The target is a winged helix-turn-helix domain-containing protein, or one domain of it: MDPVEFFGTKAGKVWEALSNGEKTINQICEVTGLTRREVAMGLGWLAREGKISIRKPGRHHVFRLL

The starting binder is a 90-residue miniprotein: MSEEEKEKIIIKKLEEAKEKIKEEAKRTKKEEGLPLDVVQVIVFTKAIQALLDIARGLGKEKFTEKEKQKAVEVADEVMEEIEEEEAAAQ

Backbone model:
Amino acid sequence: MDPVEFFGTKAGKVWEALSNGEKTINQICEVTGLTRREVAMGLGWLAREGKISIRKPGRHHVFRLL
Amino acid sequence: MSEEEKEKIIIKKLEEAKEKIKEEAKRTKKEEGLPLDVVQVIVFTKAIQALLDIARGLGKEKFTEKEKQKAVEVADEVMEEIEEEEAAAQ
Repeated sequence: MDPVEFFGTKAGKVWEALSNGEKTINQICEVTGLTRREVAMGLGWLAREGKISIRKPGRHHVFRLL
Repeated sequence: MSEEEKEKIIIKKLEEAKEKIKEEAKRTKKEEGLPLDVVQVIVFTKAIQALLDIARGLGKEKFTEKEKQKAVEVADEVMEEIEEEEAAAQ
């Protein structure tokens, strides 16, 4: 399996989940069907590409597309 | 240098970076009071950053499966230790 496909697939699903607004990790898991680990991989890939930001408006952190 | 030699160097340097990634993630977790799910994002970000930085130093823009799997392994191992420490503290 191509490892680029591995990371890119997770990041792509996470990117799509965030396209309509900021979300918590739990919300990304719910929309994508990914595990928390898989969401973290996708967010990590997007973060390294400079494509997301994080903030804590209340109790939980939310991620958004830049 | 051959692609096989570059791969071996990248894998070795990723393993060497594991302790630094762990120390930085633990410090950030403590300083910012972060929950484990957010810490996991940070750990993966740092492992991916390490892979990209090491590969750039070798003039490499594409990654083999072994290199990417090693970055994932490093992130998983860091998270396992952090989670064990948190569980033991409870």

The target's site is mostly helical. It offers nonpolar surface at Pro3, Val4, Phe6 and Phe7 near the N-terminus, and at Ile25, Ala40, Met41, Leu43, Gly44, Trp45 and Ala47. Arg36, Arg37 and Arg48 add positive charge, strands supply Ile54 and Phe63, and loops supply Met1, Asp2 and His61. The binder meets this surface with its second and third helices.

Nothing here is measured: structures and binding effects alike are computational predictions. Each step makes substitutions in the binder and is compared with the running best, initially the starting design.

Problem: Before glutamate in place of Gln40 and methionine in place of Gln69 go on the order sheet, do they hurt binding?

Solution: No, the prediction is essentially neutral, and the running best stands. Glu40 rests on target Ala40 as glutamine does, and position 69 has no lasting target contact either way. Binder Asp37 loses its salt bridge to target Arg36, at no evident net cost.

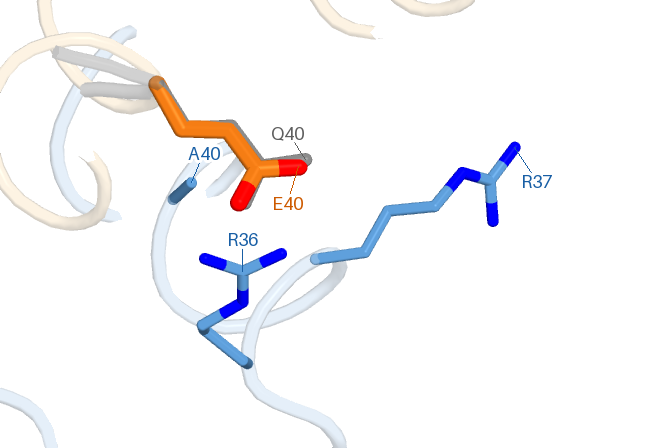
Glutamate in place of Gln40 near target Arg36, Arg37 and Ala40, with the old side chain gray, the new one orange and target residues blue. Here and below, any dashes link polar atoms that lie close in one sampled model; the discussion ignores those that don't recur across predictions.

Problem: Suppose glutamate were introduced in place of both Leu34 and Asp37. What would happen to binding?

Solution: It is predicted to weaken greatly, so the pair is dropped. Glu34 hydrogen-bonds to target His61, which leucine only grazes. Glu37 keeps aspartate's contact with target Ile25 and its salt bridge to Arg36. These contacts do not explain the loss.

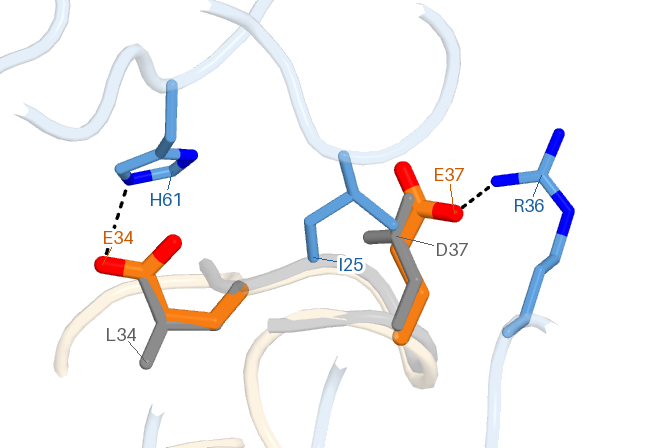
Glutamate in place of Leu34 and Asp37, with target Ile25, Arg36 and His61.

Problem: Is serine in place of both Val38 and Glu65 deleterious to binding?

Solution: Yes, severely so in the prediction, and it is rejected. Val38 lies against target His61 and Glu65 against target Pro3, but with the serines the binder cannot be placed reliably. Small polar side chains may leave too little packing surface at these two ends of the interface.

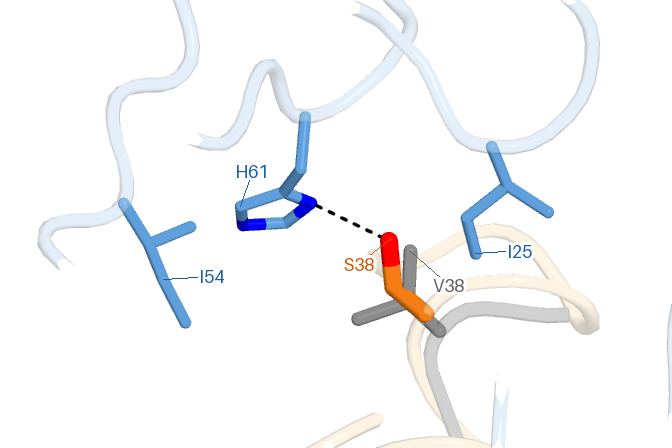
Serine in place of Val38, with target Ile25, Ile54 and His61.

Problem: Before we order tyrosine in place of Phe63 and methionine in place of Gln69, do they hurt binding?

Solution: No, computed binding is about the same, and the running best stays. Neither binder position holds a steady contact with the target before or after, which probably explains the indifference.

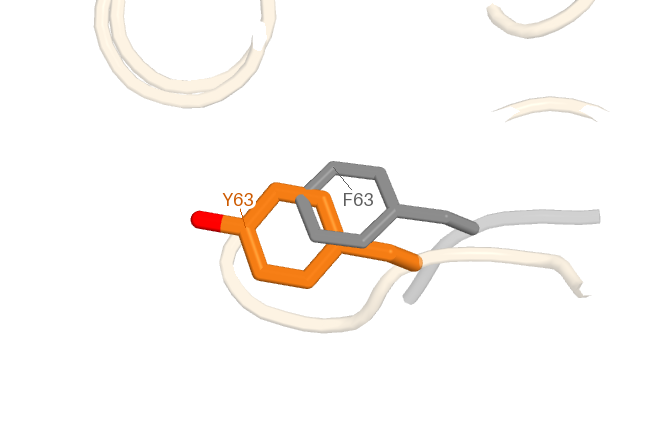
Tyrosine in place of binder Phe63, with no target residue near enough to draw.

Problem: Suppose the binder had threonine in place of Val38 and methionine in place of Glu65. How would binding respond?

Solution: It would probably weaken, so neither is kept. Threonine has valine's shape and still meets target His61, but trades a methyl for a hydroxyl. Met65 gives up glutamate's contact with target Pro3. Either the added polarity or the lost contact could be responsible.

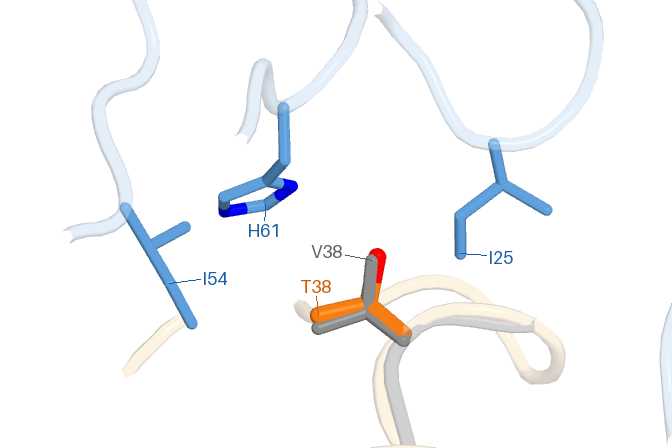
Threonine in place of Val38, with target Ile25, Ile54 and His61.

Problem: Are valine in place of Phe44 and leucine in place of Ile48 deleterious?

Solution: Yes, predicted binding falls, and they are discarded. The Phe44 ring spans target Arg37, Ala40 and Met41, whereas valine falls short of Arg37. Leu48 keeps target Trp45 and gains Phe7 but leaves Gly44 and Arg48. Binder Glu65 also slips off target Pro3. Both new residues are hydrophobic, so size and shape seem to matter here.

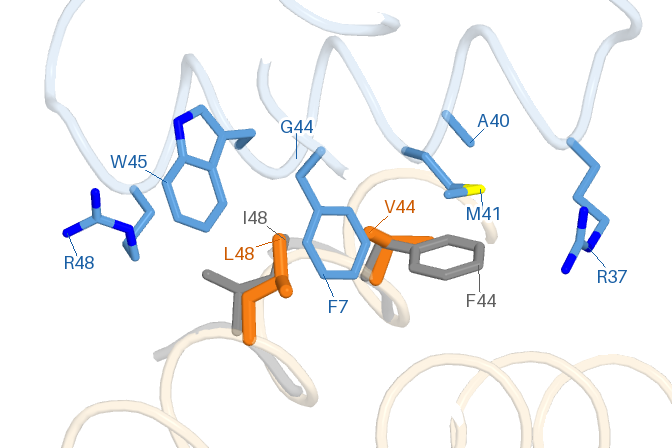
Valine in place of Phe44 and leucine in place of Ile48, with target Phe7, Arg37, Met41, Trp45 and Arg48 among the neighbors.

Problem: Before methionine in place of Lys29 and phenylalanine in place of Leu52 go on the order sheet, do they hurt binding?

Solution: No, they are predicted to help, and both enter the running best. Leu52 touches only target Arg48, while Phe52 also reaches Trp45. A broad aromatic ring suits both an indole and the flat end of an arginine. Binder Pro35 and Asp76 gain packing against target His61 and Arg37, respectively. Position 29 has no steady target contact, so Phe52 is the likelier cause, though it is not tested alone.

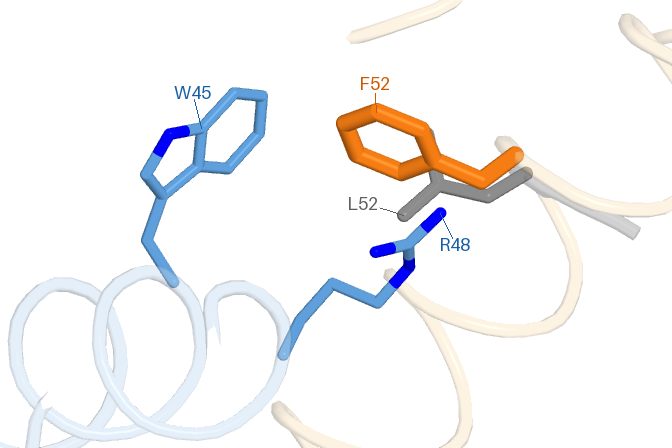
Phenylalanine in place of Leu52, with target Trp45 and Arg48.

Problem: Suppose methionine were put in place of Asp37 and aspartate in place of Gln40. What would binding do?

Solution: It is expected to weaken sharply, and the pair is set aside. Met37 keeps target Ile25 and adds contact with Arg36. Asp40 keeps target Ala40 and forms a salt bridge with Arg37, against which binder Met79 now packs instead of Asp76. The apparent gains leave the decline unexplained.

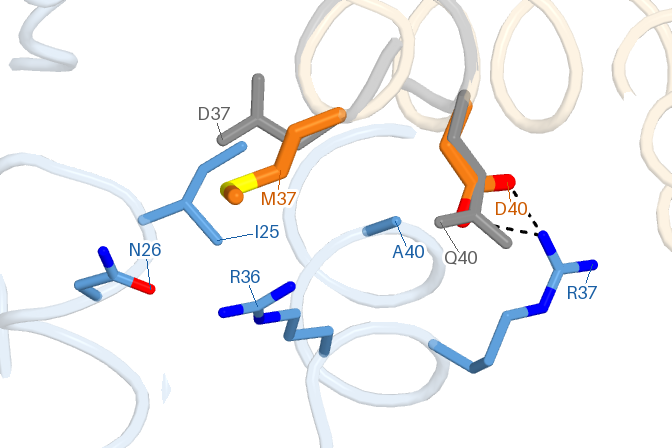
Methionine in place of Asp37 and aspartate in place of Gln40, with target Ile25, Asn26, Arg36, Arg37 and Ala40.

Problem: Are tyrosine in place of Phe63 and threonine in place of Lys68 deleterious?

Solution: No, they are computed to be advantageous, and both are carried forward. In the previous running best, binder Phe63 only brushes target Trp45, and Lys68 has no steady contact. Now Tyr63 covers target Pro3 and Val4, while Thr68 hydrogen-bonds to the backbone of target Met1 and nestles against Pro3 and Phe6.

Binder Leu51, Phe52 and Ala71 gain target Pro3, Val4 and Phe7, respectively, although Asp76 loses its packing on target Arg37. Short threonine, with both a hydroxyl and a methyl, may let the target's N-terminus settle closer. The earlier pair containing Tyr63 was neutral, so any benefit from it seems to depend on Thr68 or the intervening substitutions.

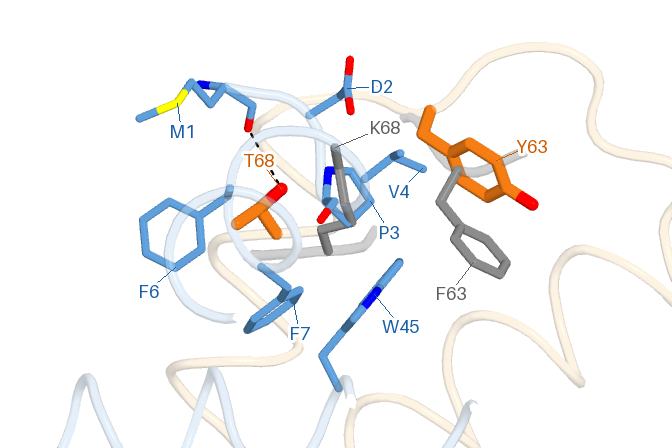
Tyrosine in place of Phe63 and threonine in place of Lys68, with target Met1, Asp2, Pro3, Val4, Phe6, Phe7 and Trp45.

Problem: Before we order methionine in place of Phe44 and tyrosine in place of Phe52, do they hurt binding?

Solution: Yes, predicted binding suffers badly, and neither is adopted. Like valine, Met44 holds target Ala40 and Met41 but misses Arg37. Tyr52 retains only target Arg48, losing Pro3, Val4 and Trp45, and binder Leu51 and Tyr63 also leave Pro3. The added hydroxyl may fit poorly in this nonpolar cluster, but the two effects cannot be separated.

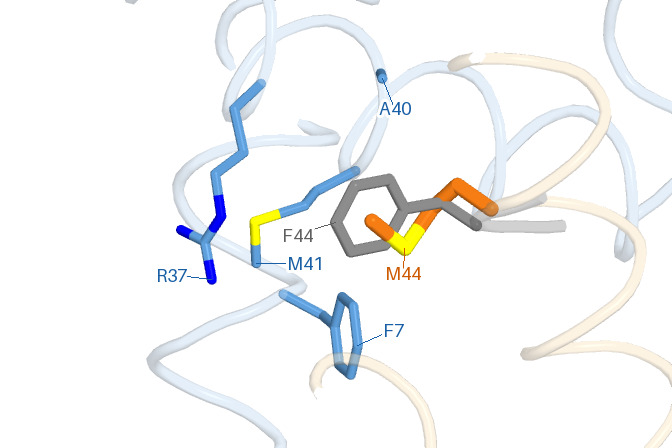
Methionine in place of Phe44, with target Phe7, Arg37, Ala40 and Met41.

Problem: Suppose the binder carried glycine in place of Phe44 and glutamine in place of Ile48. What would happen?

Solution: Binding would probably weaken drastically, and the running best stands. No dependable bound arrangement emerges. Glycine removes the ring covering target Arg37, Ala40 and Met41, and can destabilize a helix. Glutamine puts a polar amide where isoleucine meets target Phe7, Trp45 and Arg48. Together they likely dismantle the hydrophobic center.

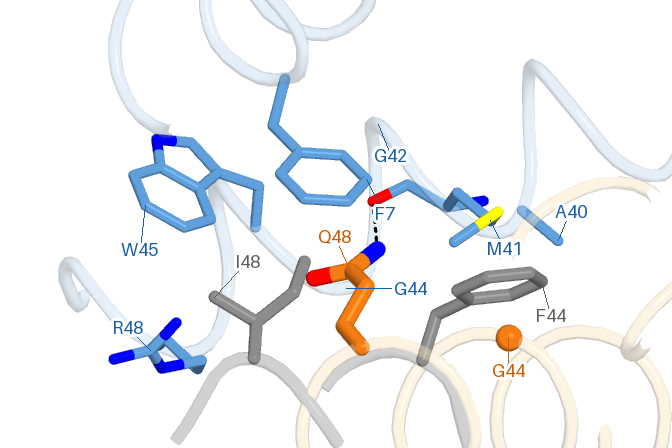
Glycine in place of Phe44 and glutamine in place of Ile48, with target Phe7, Ala40, Met41, Trp45 and Arg48 among the neighbors.

Problem: Are glutamate in place of Phe44 and valine in place of Thr45 deleterious?

Solution: Yes, the predicted loss is large, and both are rejected. Glu44 forms a salt bridge with target Arg37 and still touches Ala40 and Met41. Val45 sits against target Gly44, which threonine only skims. However, binder Phe52 and Tyr63 lose target Val4, and Ala71 loses target Phe7. A partly buried charge is probably a poor exchange for the ring's broad nonpolar face.

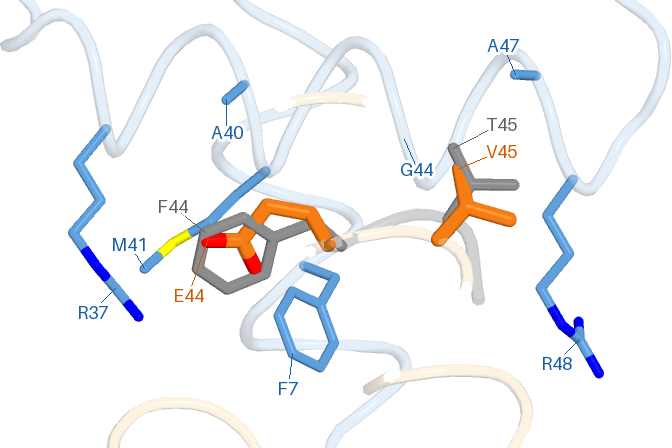
Glutamate in place of Phe44 and valine in place of Thr45, with target Arg37, Ala40, Met41 and Gly44 among the neighbors.

Problem: Before valine in place of Glu65 and glutamate in place of Val72 go on the order sheet, do they hurt binding?

Solution: Yes, modelled binding suffers greatly, so they are dropped. Val65 turns a glancing contact with target Met1 into a firmer one. Glu72 keeps target Met41 and forms a salt bridge with Arg37, but abandons Phe6 and Phe7. Binder Leu51 and Phe52 lose target Pro3, and Val38 loses target Ile54. Again, a charge pair does not appear to repay lost hydrophobic packing.

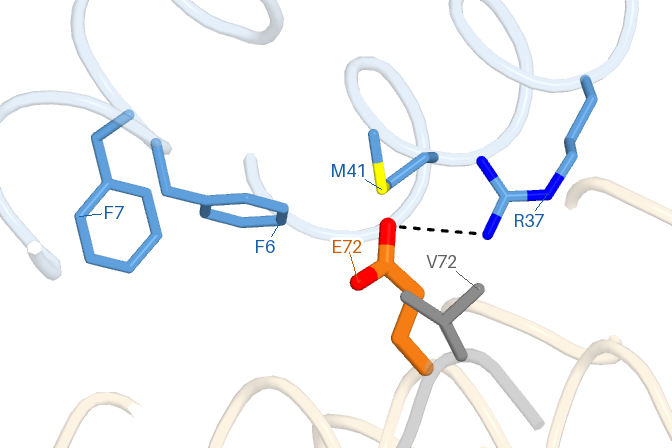
Glutamate in place of Val72, with target Phe6, Phe7, Arg37 and Met41.

Problem: Suppose serine were introduced in place of Gln40 and valine in place of Ala71. How would binding change?

Solution: Probably very little, and the running best is retained. Ser40 loses target Arg37 and scarcely reaches Ala40, while Val71 meets target Phe7 as alanine does. Elsewhere, contacts are gained at target His61 and Arg36 and lost at Pro3 and Val4. Glutamine's contacts at position 40 seem dispensable.

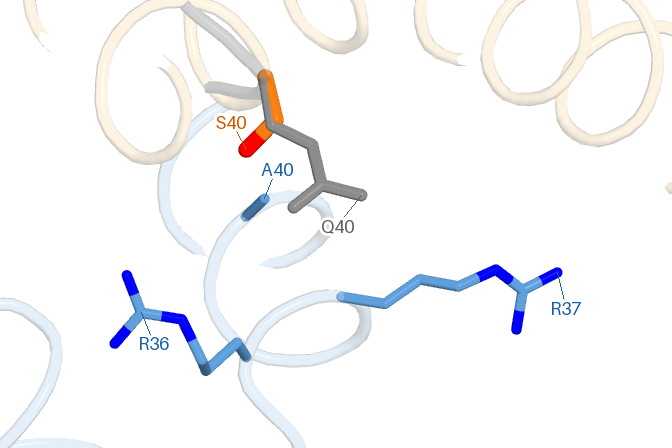
Serine in place of Gln40, with target Arg36, Arg37 and Ala40.

Problem: Are asparagine in place of Leu34 and tyrosine in place of Val41 deleterious?

Solution: Yes, predicted binding declines, and neither is kept. Asn34 hydrogen-bonds to target His61. Tyr41 keeps valine's contacts with target Ala40, Leu43 and Phe63 and adds Gly44, Ala47 and Ile54. Yet binder Pro35, Val38 and Tyr63 lose target His61, Ile54 and Val4, respectively. The bulky ring may displace its neighbors, though a polar residue at 34 also accompanied an earlier decline.

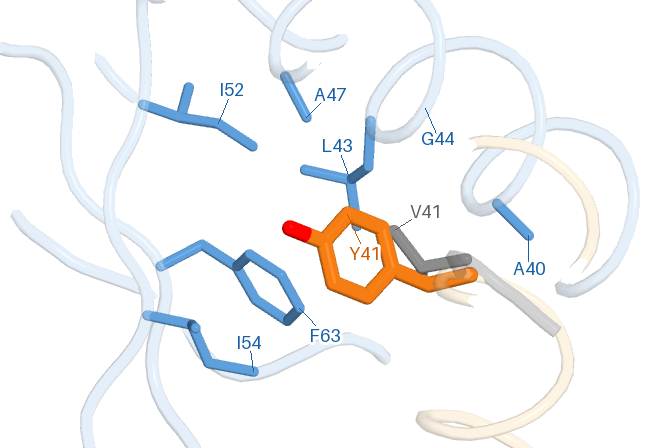
Tyrosine in place of Val41, with target Ala40, Leu43, Gly44, Ala47, Ile52, Ile54 and Phe63.

Problem: Before we order valine in place of Ile48 and serine in place of Asp76, do they hurt binding?

Solution: Yes, computed binding drops steeply, and the pair is discarded. Val48 still touches target Phe7, Trp45 and Arg48, but with one carbon fewer. Ser76 reduces the salt bridge with target Arg37 to a hydrogen bond. Binder Phe52 loses target Pro3 and Val4, and Val38 loses target Ile54. Looser packing, the missing charge or both may be responsible.

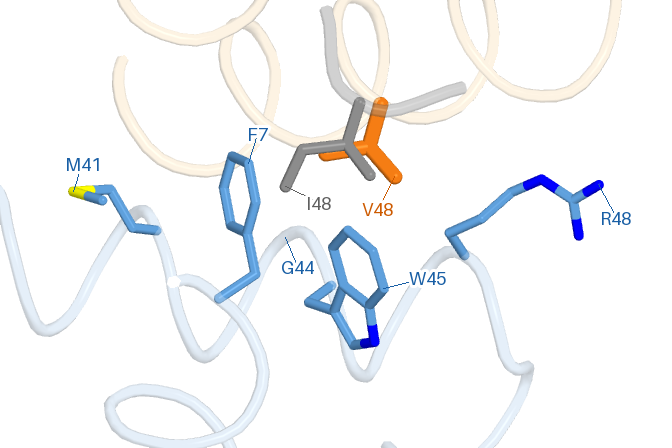
Valine in place of Ile48, with target Phe7, Met41, Gly44, Trp45 and Arg48.

Problem: Suppose methionine were put in place of Leu34 and asparagine in place of Ala71. What would happen to binding?

Solution: Little change is predicted, and the running best stays. Met34 only brushes target His61, as leucine does, and Asn71 keeps the contact with target Phe7. Binder Phe52 loses target Pro3 without evident penalty. Position 71 appears tolerant, having accommodated both valine and asparagine.

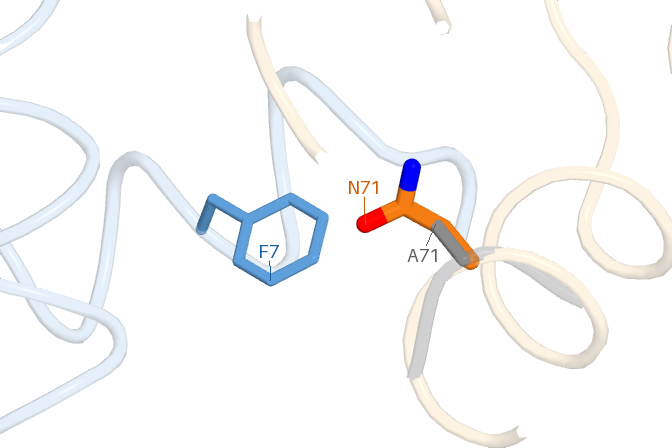
Asparagine in place of Ala71, with target Phe7.

The best design overall carries Met29, Phe52, Tyr63 and Thr68. It has a confidently modelled interface and is predicted to bind far better than the start: MSEEEKEKIIIKKLEEAKEKIKEEAKRTMKEEGLPLDVVQVIVFTKAIQALFDIARGLGKEKYTEKETQKAVEVADEVMEEIEEEEAAAQ

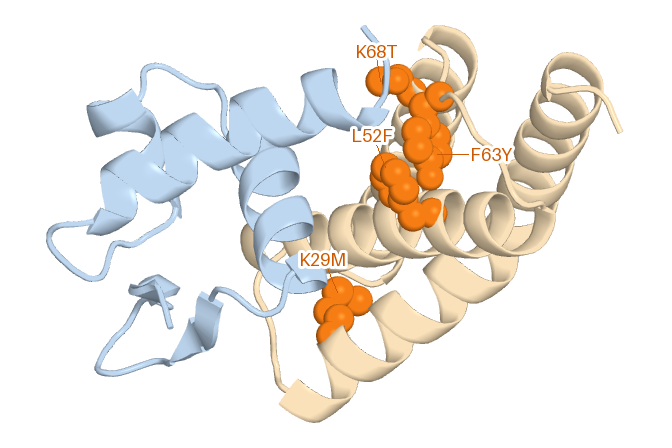
The final complex, with the target pale blue, the binder pale orange and side chains that differ from the start as orange spheres.

The predictions favor a closely fitted hydrophobic center, though the paired substitutions make each position's role an inference. They prefer phenylalanine at binder 44, across target Arg37, Ala40 and Met41, and isoleucine at 48, against target Phe7, Trp45 and Arg48. Compact valines suit binder 38, 41 and 72, which face target His61, Leu43 and the Phe6–Phe7 pair, respectively.

They also favor covering the target's N-terminus. Binder Phe52 links target Trp45 and Arg48 to Pro3 and Val4, Tyr63 adds another ring over the latter two, and Thr68 supplies a hydrogen bond to the target backbone. Aspartate is worth keeping at binder 76, paired with target Arg37, and at 37, beside target Ile25. Binder positions 40, 69 and 71 allow some latitude.

The predictions argue against shrinking the central side chains or making them polar, against a bulky ring at binder 41, and against a hydroxyl on the ring at 52. Above all, they disfavor trading hydrophobic packing for a new salt bridge to target Arg37.